The starting design was a 91-residue helical minibinder, set against a transcription factor NusA N-terminal domain-containing protein from an Actinomycetota bacterium. The target sequence may represent just one domain of that protein.

Target sequence: MKLGSDIKQAIESLALDKGVDVDSMYEALVSAFRSAYMRIPGAAEEARVTLDPDSGEITVYAQELDVDGNVIKEWEPDISDSDLEE

Starting design: MSKEELESIIIALIKIMSNPEGHKEKIELLADAIIDFVEEELEKDDNEFLKWLKEAAESVKSIDSPKKQVALLIVVAAALLKYMEEKEKKQ

A model of the two together, with the target as the first chain:
């Protein structure tokens, strides 16, 4: 998903006006996406979310872990309009 | 209004990110929901951070690009979720 420069501009605008650290805003964004994904019915046991600070691309990766906590499988889940629940 | 409802708004925004142009009406509905959320929180705790988030959310309707609208709403919603989480820790 490519909202890159638009997200970067939005974060910089909010950070500049309030003196909030840009890295803290990126961390908030990653955390919010992970929390929201984990609420979707059928969500994987774990997930990681990446935000590329240069491109602003946000990607959700669903993860399957073994008993020791190692990632054994990782994929991009299909989060589409057909799966949207309110 | 609850943190869980805010998370649902974020899920909707994530799904719209793939085709913002096709969801212009939904973008505006989500902006209104975020504005209502912030206004409700301002009644409980009048602070400058919430006022600024409200102004940011209200400005979405003046933006001419659905991609930029979604980007700003996602950032505002994430900041609100962080605010709610920190508020819970103080109680």
């Amino acid at each position: 998903m490519k909202l890159g420069s638009d997200i970067k501009q939005a974060i910089e605008s909010l950070a500049l006006d309030k003196g909030v650290d840009v890295d803290s805003m990126y961390e908030a964004l990653v955390s919010a996406f992970r929390s929201a994904y984990m609420r979707i019915p059928g969500a994987a046991e774990e997930a990681r979310v990446t935000l590329d600070p240069d491109s602003g691309e946000i990607t959700v990766y669903a993860q399957e872990l073994d008993v020791d906590g190692n990632v054994i499988k990782e994929w991009e889940p299909d989060i589409s309009d057909s799966d949207l629940e309110e | 209004m609850s943190k869980e409802e805010l998370e649902s708004i974020i899920i909707a925004l994530i799904k719209i990110m793939s085709n913002p142009e096709g969801h212009k009406e939904k973008i505006e509905l989500l902006a209104d929901a975020i504005i209502d959320f912030v206004e409700e929180e301002l009644e409980k705790d009048d602070n400058e951070f919430l006022k600024w988030l409200k102004e940011a959310a209200e400005s979405v309707k003046s933006i001419d690009s659905p991609k930029k609208q979604v980007a700003l709403l996602i950032v505002v919603a994430a900041a609100l979720l962080k605010y709610m989480e920190e508020k819970e820790k103080k109680q």

Every structure and every effect on binding described here was computed by a predictive model, and none was measured.

The binder met the target mainly through helices 1 and 4. On helix 1, I10, I11, I14 and M17 covered a hydrophobic surface formed by target L3, F33, A36, I40 and I79, while binder E7 paired with target R39. Helix 4 laid A71, I74, V75, A78 and L81 against the target's helices, reaching I7, L14, L29, A32 and F33, among others. From helix 3, binder W52 rested against target L14 and K18 and hydrogen-bonded to D17.

## Variant 1: E7D

The swap E7D, in helix 1, left predicted binding about the same. Glutamate had hydrogen-bonded to target S35 and formed a salt bridge with R39. The shorter aspartate kept the salt bridge but lost the hydrogen bond, suggesting that the bond to S35 was dispensable here. The starting design remained the current lead.

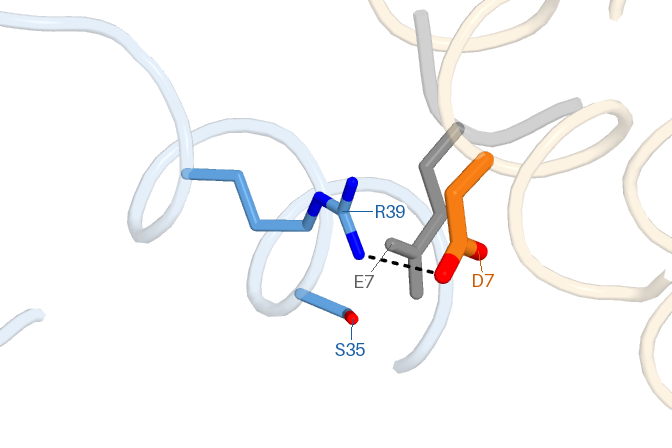
E7D beside target S35 and R39, with the old side chain in gray, the new one in orange and target residues in blue. The close-ups each come from a single predicted structure, whose polar contacts are dashed; the text goes by what most predictions agree on, which may be fewer bonds.

## Variant 2: K15R

K15R, further along helix 1, made no appreciable difference in silico. Lysine had touched target loop residues I79, S80 and L84 and hydrogen-bonded to the S80 backbone. Arginine retained only L84, while binder L72 gained contact with target L14. Those changes may have offset each other, and the swap was not kept.

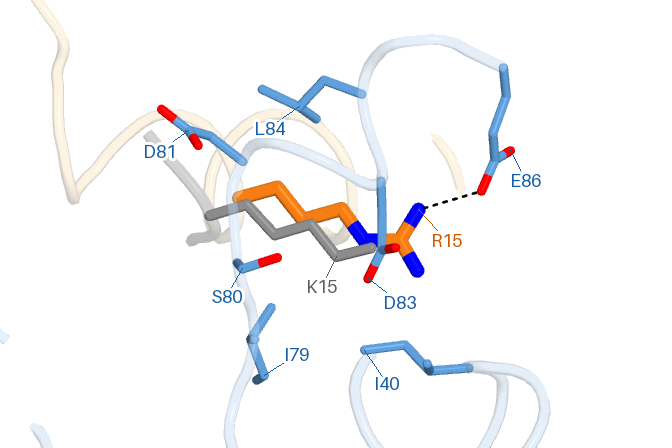
K15R with nearby target residues, including I79, S80 and L84.

## Variant 3: K67R

With K67R in helix 4, the variant came out ahead in the prediction and became the current lead. Lysine had touched target L3 and hydrogen-bonded to the K2 backbone. Arginine lay against both residues but lost that bond and brought its positive charge close to that of K2. Binder H23 also lost its hydrogen bond to target D81, so the contacts did not readily explain the gain.

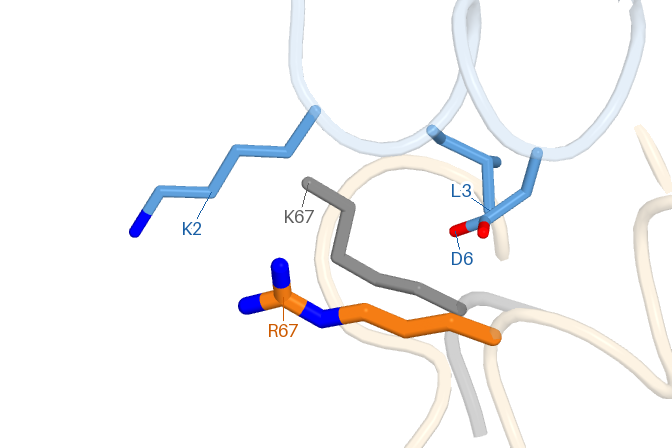
K67R near target K2, L3 and D6.

## Variant 4: K82F

The predicted effect of K82F, in helix 4, was negative, and lysine was retained. Both side chains touched target A28, so the aromatic ring found no new partner. A salt bridge appeared elsewhere, between binder E55 and target K18, without rescuing the variant. A flexible polar side chain may have suited this position better than a rigid ring.

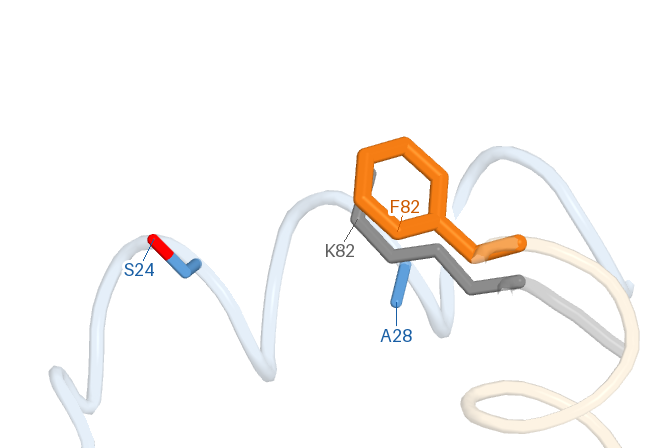
K82F alongside target S24 and A28.

## Variant 5: E7T and K82L

Combining E7T in helix 1 with K82L in helix 4 gave a variant expected to be a far weaker binder, and both swaps were dropped. In the current lead, E7 touched target S35 and paired with R39, while binder K82 touched target A28. The variant could not be placed reliably on the target, leaving its contacts unknown. Threonine cannot form a salt bridge, but neither swap could be blamed individually.

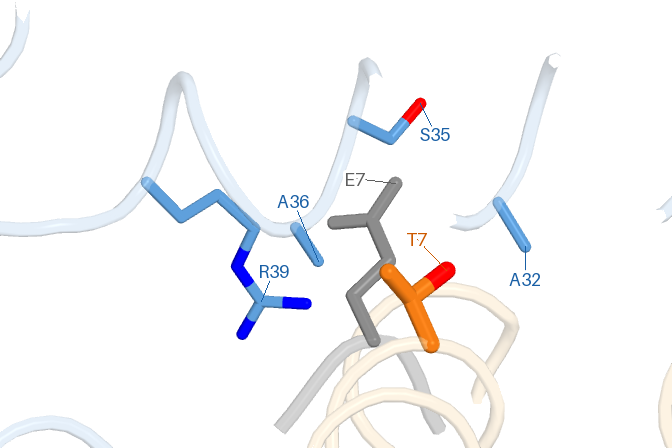
E7T shown with target A32, S35, A36 and R39.

## Variant 6: A78I

A78I, in helix 4, underperformed in silico by a wide margin and was discarded. Alanine had sat against target L29, and with isoleucine no trustworthy binding arrangement emerged. A plausible reading was that the helices approached too closely here to admit a larger, branched side chain.

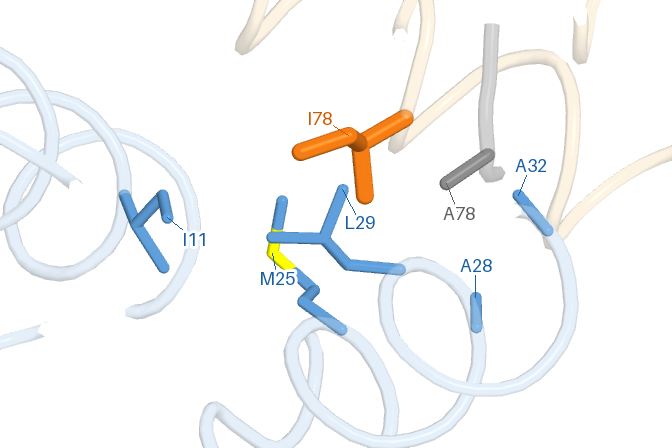
A78I among target residues including M25, A28, L29 and A32.

## Variant 7: A77G

The neighbouring swap A77G was expected to hurt, so alanine stayed. Neither residue made a consistent contact with the target, and the interface offered no explanation. Glycine makes a backbone more flexible and favors helices less than alanine does, so it may have destabilized helix 4.

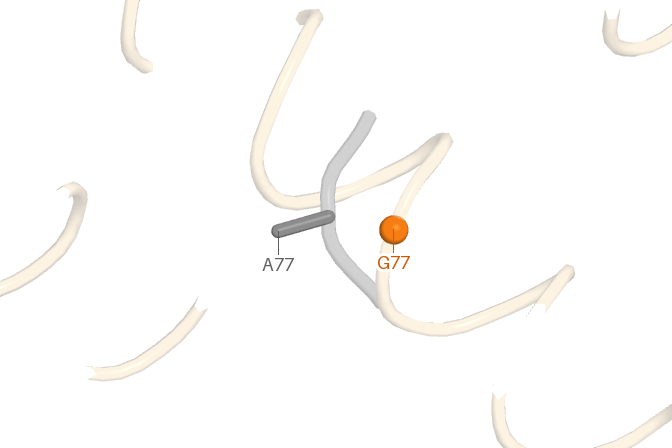
A77G in the binder, with no target residue near enough to be drawn.

## Variant 8: I14M

I14M, in helix 1, outperformed the current lead in silico and was carried forward. Isoleucine had contacted target F33 and I79; methionine kept both and also reached Y37. Its longer, unbranched side chain probably fitted this aromatic patch better, and methionine's sulfur often sits favorably against aromatic rings.

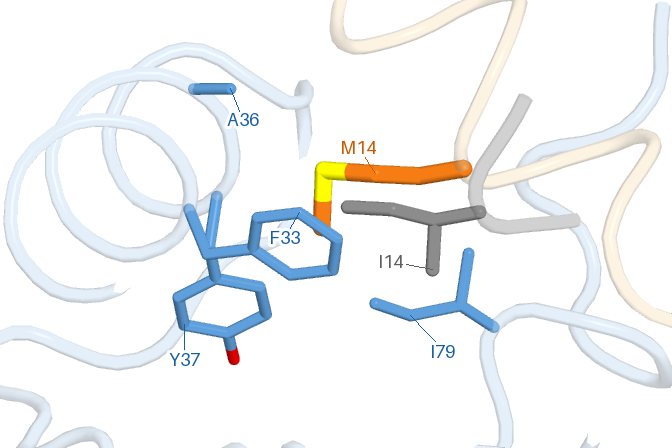
I14M with target F33, A36, Y37 and I79.

## Variant 9: A79L

The variant carrying A79L in helix 4 was expected to be a stronger binder and became the current lead. Alanine had made no lasting target contact, whereas leucine reached target M25, probably burying more hydrophobic surface. The contrast with A78I suggested that adjacent alanines can have very different room to grow: position 78 already met the target, while 79 had a gap to cross.

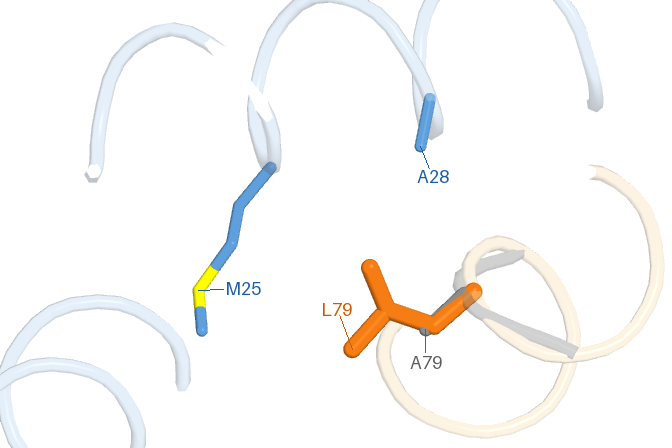
A79L next to target M25 and A28.

## Variant 10: V75M

V75M, also in helix 4, came out behind in the prediction and was set aside. Valine had nestled against target I11, L14 and L29. Methionine kept these and added M25, but binder K82 lost a hydrogen bond to target S24. The longer side chain may have crowded a site that valine already filled.

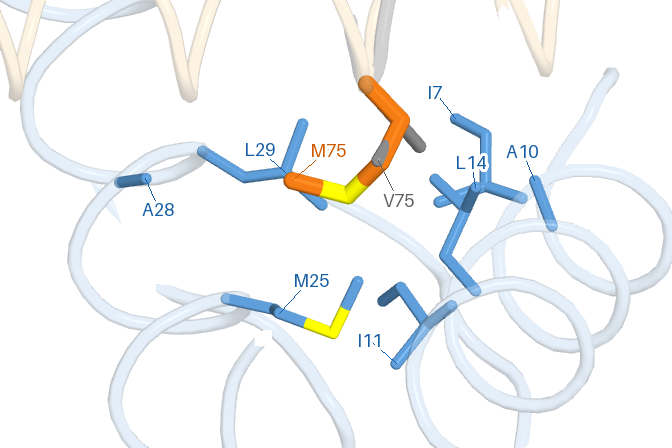
V75M among target residues including I11, L14, M25 and L29.

## Variant 11: I11F

In helix 1, I11F had a negative predicted effect and was not adopted. Isoleucine had touched target A36, R39 and I40. Phenylalanine kept A36 and I40 and extended to Y37 and I79, but gave up R39. Since it remained hydrophobic and reached further, its size or shape was the likelier problem.

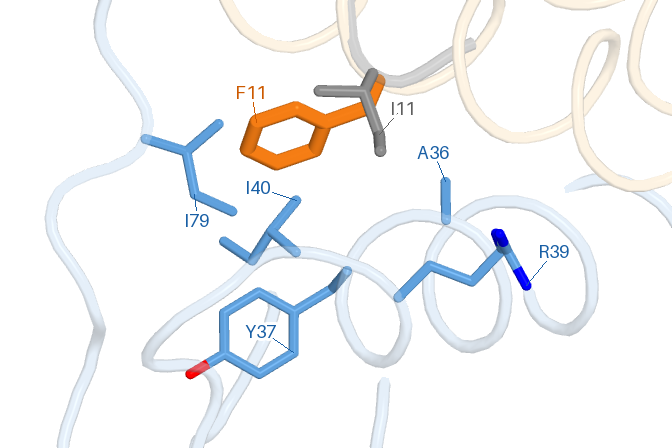
I11F with target A36, Y37, R39, I40 and I79.

## Variant 12: K15Y

The K15Y variant was expected to be a weaker binder, leaving the current lead unchanged. At this stage, the backbone of binder K15 hydrogen-bonded to that of target D81. Tyrosine preserved this bond and added contacts with target I79, S80 and L84, so the contacts alone did not explain the decline. Removing a positive charge beside an acidic target loop was one possible cost.

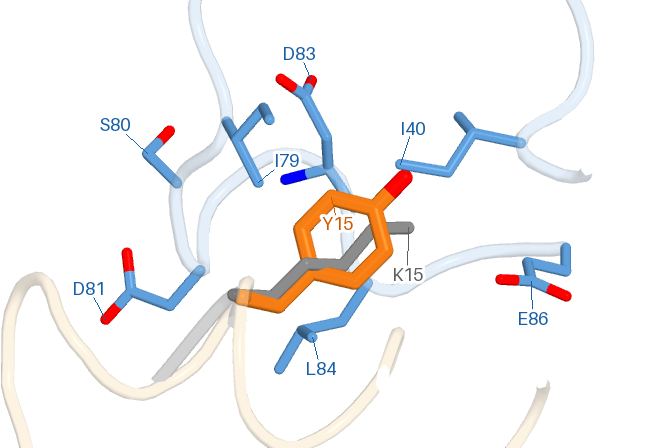
K15Y near target residues including I79, S80, D81 and L84.

## Variant 13: S8D and E85R

S8D in helix 1 and E85R in helix 4 were together expected to help, and both entered the current lead. Serine had only grazed target R39, whereas aspartate formed a salt bridge with it. At position 85, glutamate's marginal contact with target S31 and S35 gave way to hydrogen bonds from arginine to both. Binder E7 also regained its hydrogen bond to target S35. Either swap could have contributed, and their effects were not separated.

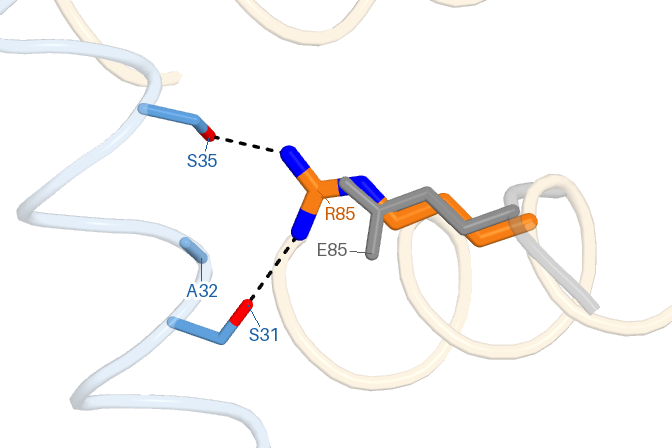
E85R beside target S31, A32 and S35.

## Variant 14: E4Y and E7D

The helix 1 pair E4Y and E7D underperformed in silico, and neither was kept. Tyrosine lost the contact that E4 had made with target R39, while aspartate again held the R39 salt bridge without the bond to S35. Elsewhere, binder H23 let go of target D81, and binder W52 of target M25. The earlier neutral result for E7D cast suspicion on E4Y, although it came from a different background.

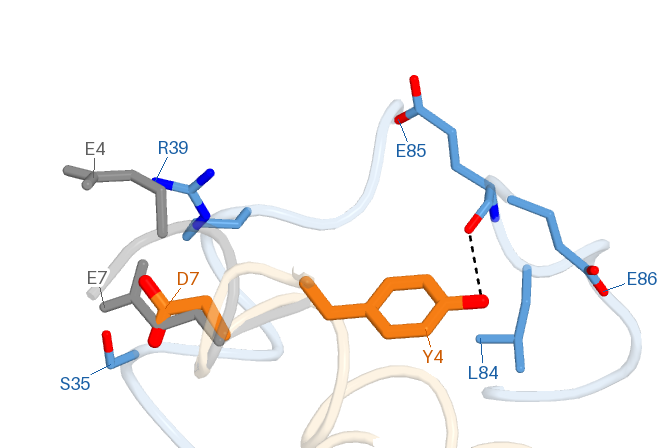
E4Y and E7D with target residues including S35 and R39.

## Variant 15: I11H

I11H came out far behind in the prediction and was rejected. Of isoleucine's target partners, A36, R39 and I40, histidine retained only I40. Nearby contacts shifted too, with binder E7 losing its hydrogen bond to target S35. Taken with I11F, this suggested that a ring fitted the site poorly, especially a polar one.

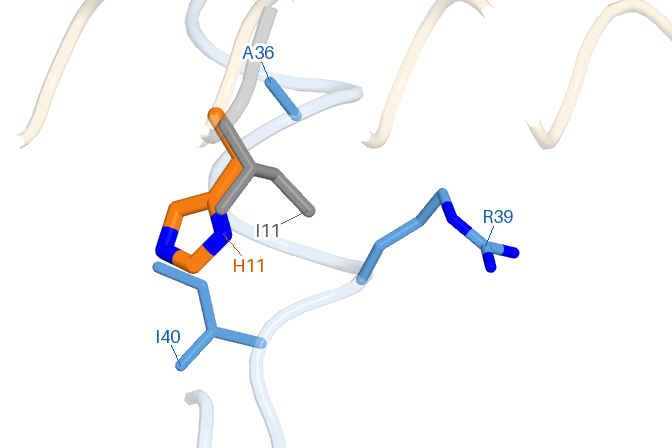
I11H alongside target A36, R39 and I40.

## Variant 16: G22R

For G22R, in helix 2, the predicted effect was positive, making this variant the current lead. Glycine had no regular target partner, but arginine formed a salt bridge with target D81. Binder S18 also gained contact with target S80 and hydrogen bonds to K2 and the D81 backbone. These additions apparently outweighed the packing lost between binder K15 and target D81, and between binder W52 and target M25.

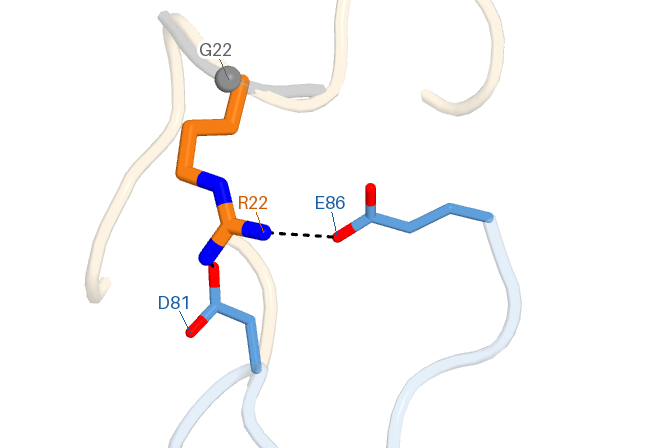
G22R near target D81 and E86.

## Variant 17: R22T

Replacing that arginine through R22T was expected to hurt greatly, so R22 stayed. Threonine made no persistent target contact, and the salt bridge to target D81 disappeared. Binder K15 also lost its salt bridge to target D83, and binder S18 its hold on target S80 and the D81 backbone. The long, positive side chain therefore seemed to support a wider network along this loop.

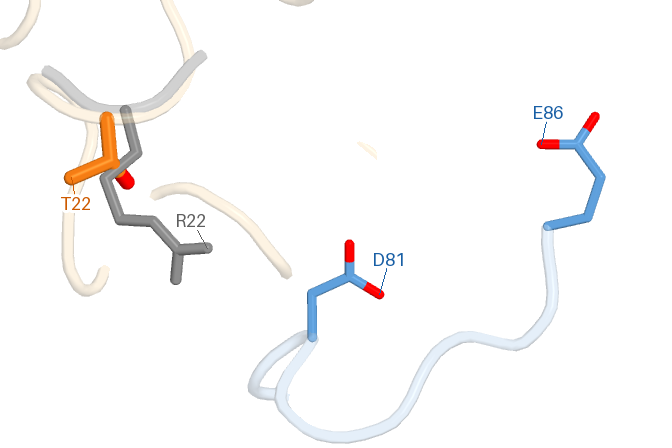
R22T shown with target D81 and E86.

## Variant 18: K15A

K15A underperformed the current lead in silico and was dropped. Alanine preserved the backbone hydrogen bond to target D81 and the contact with L84, but lacked lysine's contact with S80 and salt bridge with D83. Binder K26 also lost its bond to the backbone of target E85. A preference for positive charge fitted all the swaps at position 15, as arginine had been tolerated while tyrosine and alanine fell behind.

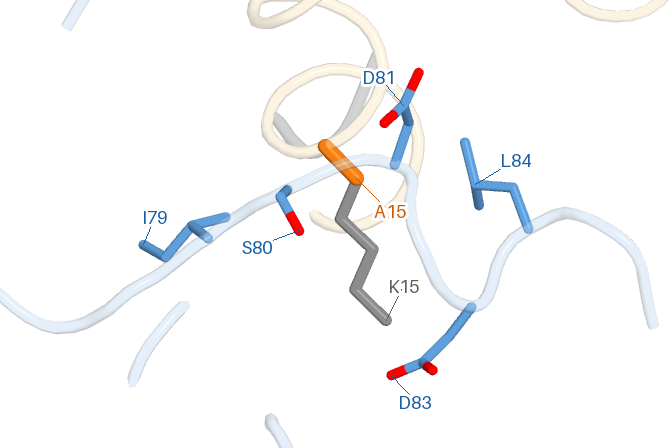
K15A beside target I79, S80, D81, D83 and L84.

## Variant 19: E4Q

E4Q, near the start of helix 1, came out about level in the prediction and was not carried forward. Glutamine touched target R39 as glutamate had, suggesting that position 4 did not need a charge. Binder E7 lost its hydrogen bond to target S35, with no evident cost.

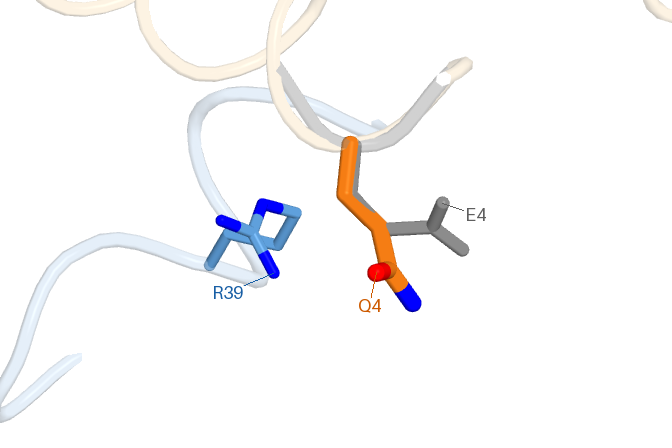
E4Q next to target R39.

## The final design

The best design overall was variant 16, carrying S8D, I14M, G22R, K67R, A79L and E85R. It was expected to be a far stronger binder than the starting design, and its interface was predicted with confidence.

Final sequence: MSKEELEDIIIALMKIMSNPERHKEKIELLADAIIDFVEEELEKDDNEFLKWLKEAAESVKSIDSPRKQVALLIVVAALLLKYMREKEKKQ

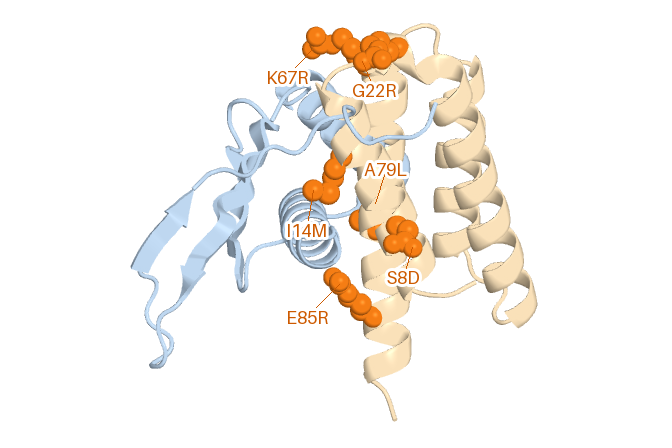
The whole final complex, with the target in pale blue, the binder in pale orange and side chains that differ from the start as orange spheres.

## What the target wants from a binder

The predictions favored a closely fitted hydrophobic face on binder helices 1 and 4. On helix 1, this meant isoleucine at 11 against target A36 and I40, and methionine at 14 against target F33, Y37 and I79. On helix 4, it meant compact valine at 75 and alanine at 78 beside target L29, with leucine at 79 reaching target M25.

Around that face, they favored complementary polar side chains. Acidic residues at binder positions 7 and 8 paired with target R39, and long, positive ones at 15 and 22 met target D83 and D81. Arginine at 85 hydrogen-bonded to target S31 and S35, though it was assessed only together with aspartate at 8. Arginine was preferred at 67, where it paired with target D6 in the final complex, and lysine at 82, where it bonded to target S24.

The predictions argued against rings at binder position 11, extra bulk at 75 and especially 78, glycine at 77, a hydrophobic replacement at 82, and loss of positive charge at 15 or 22. Touching more of the target was not enough in itself: larger side chains appeared to help where there was room for them and their chemistry matched the surface they reached.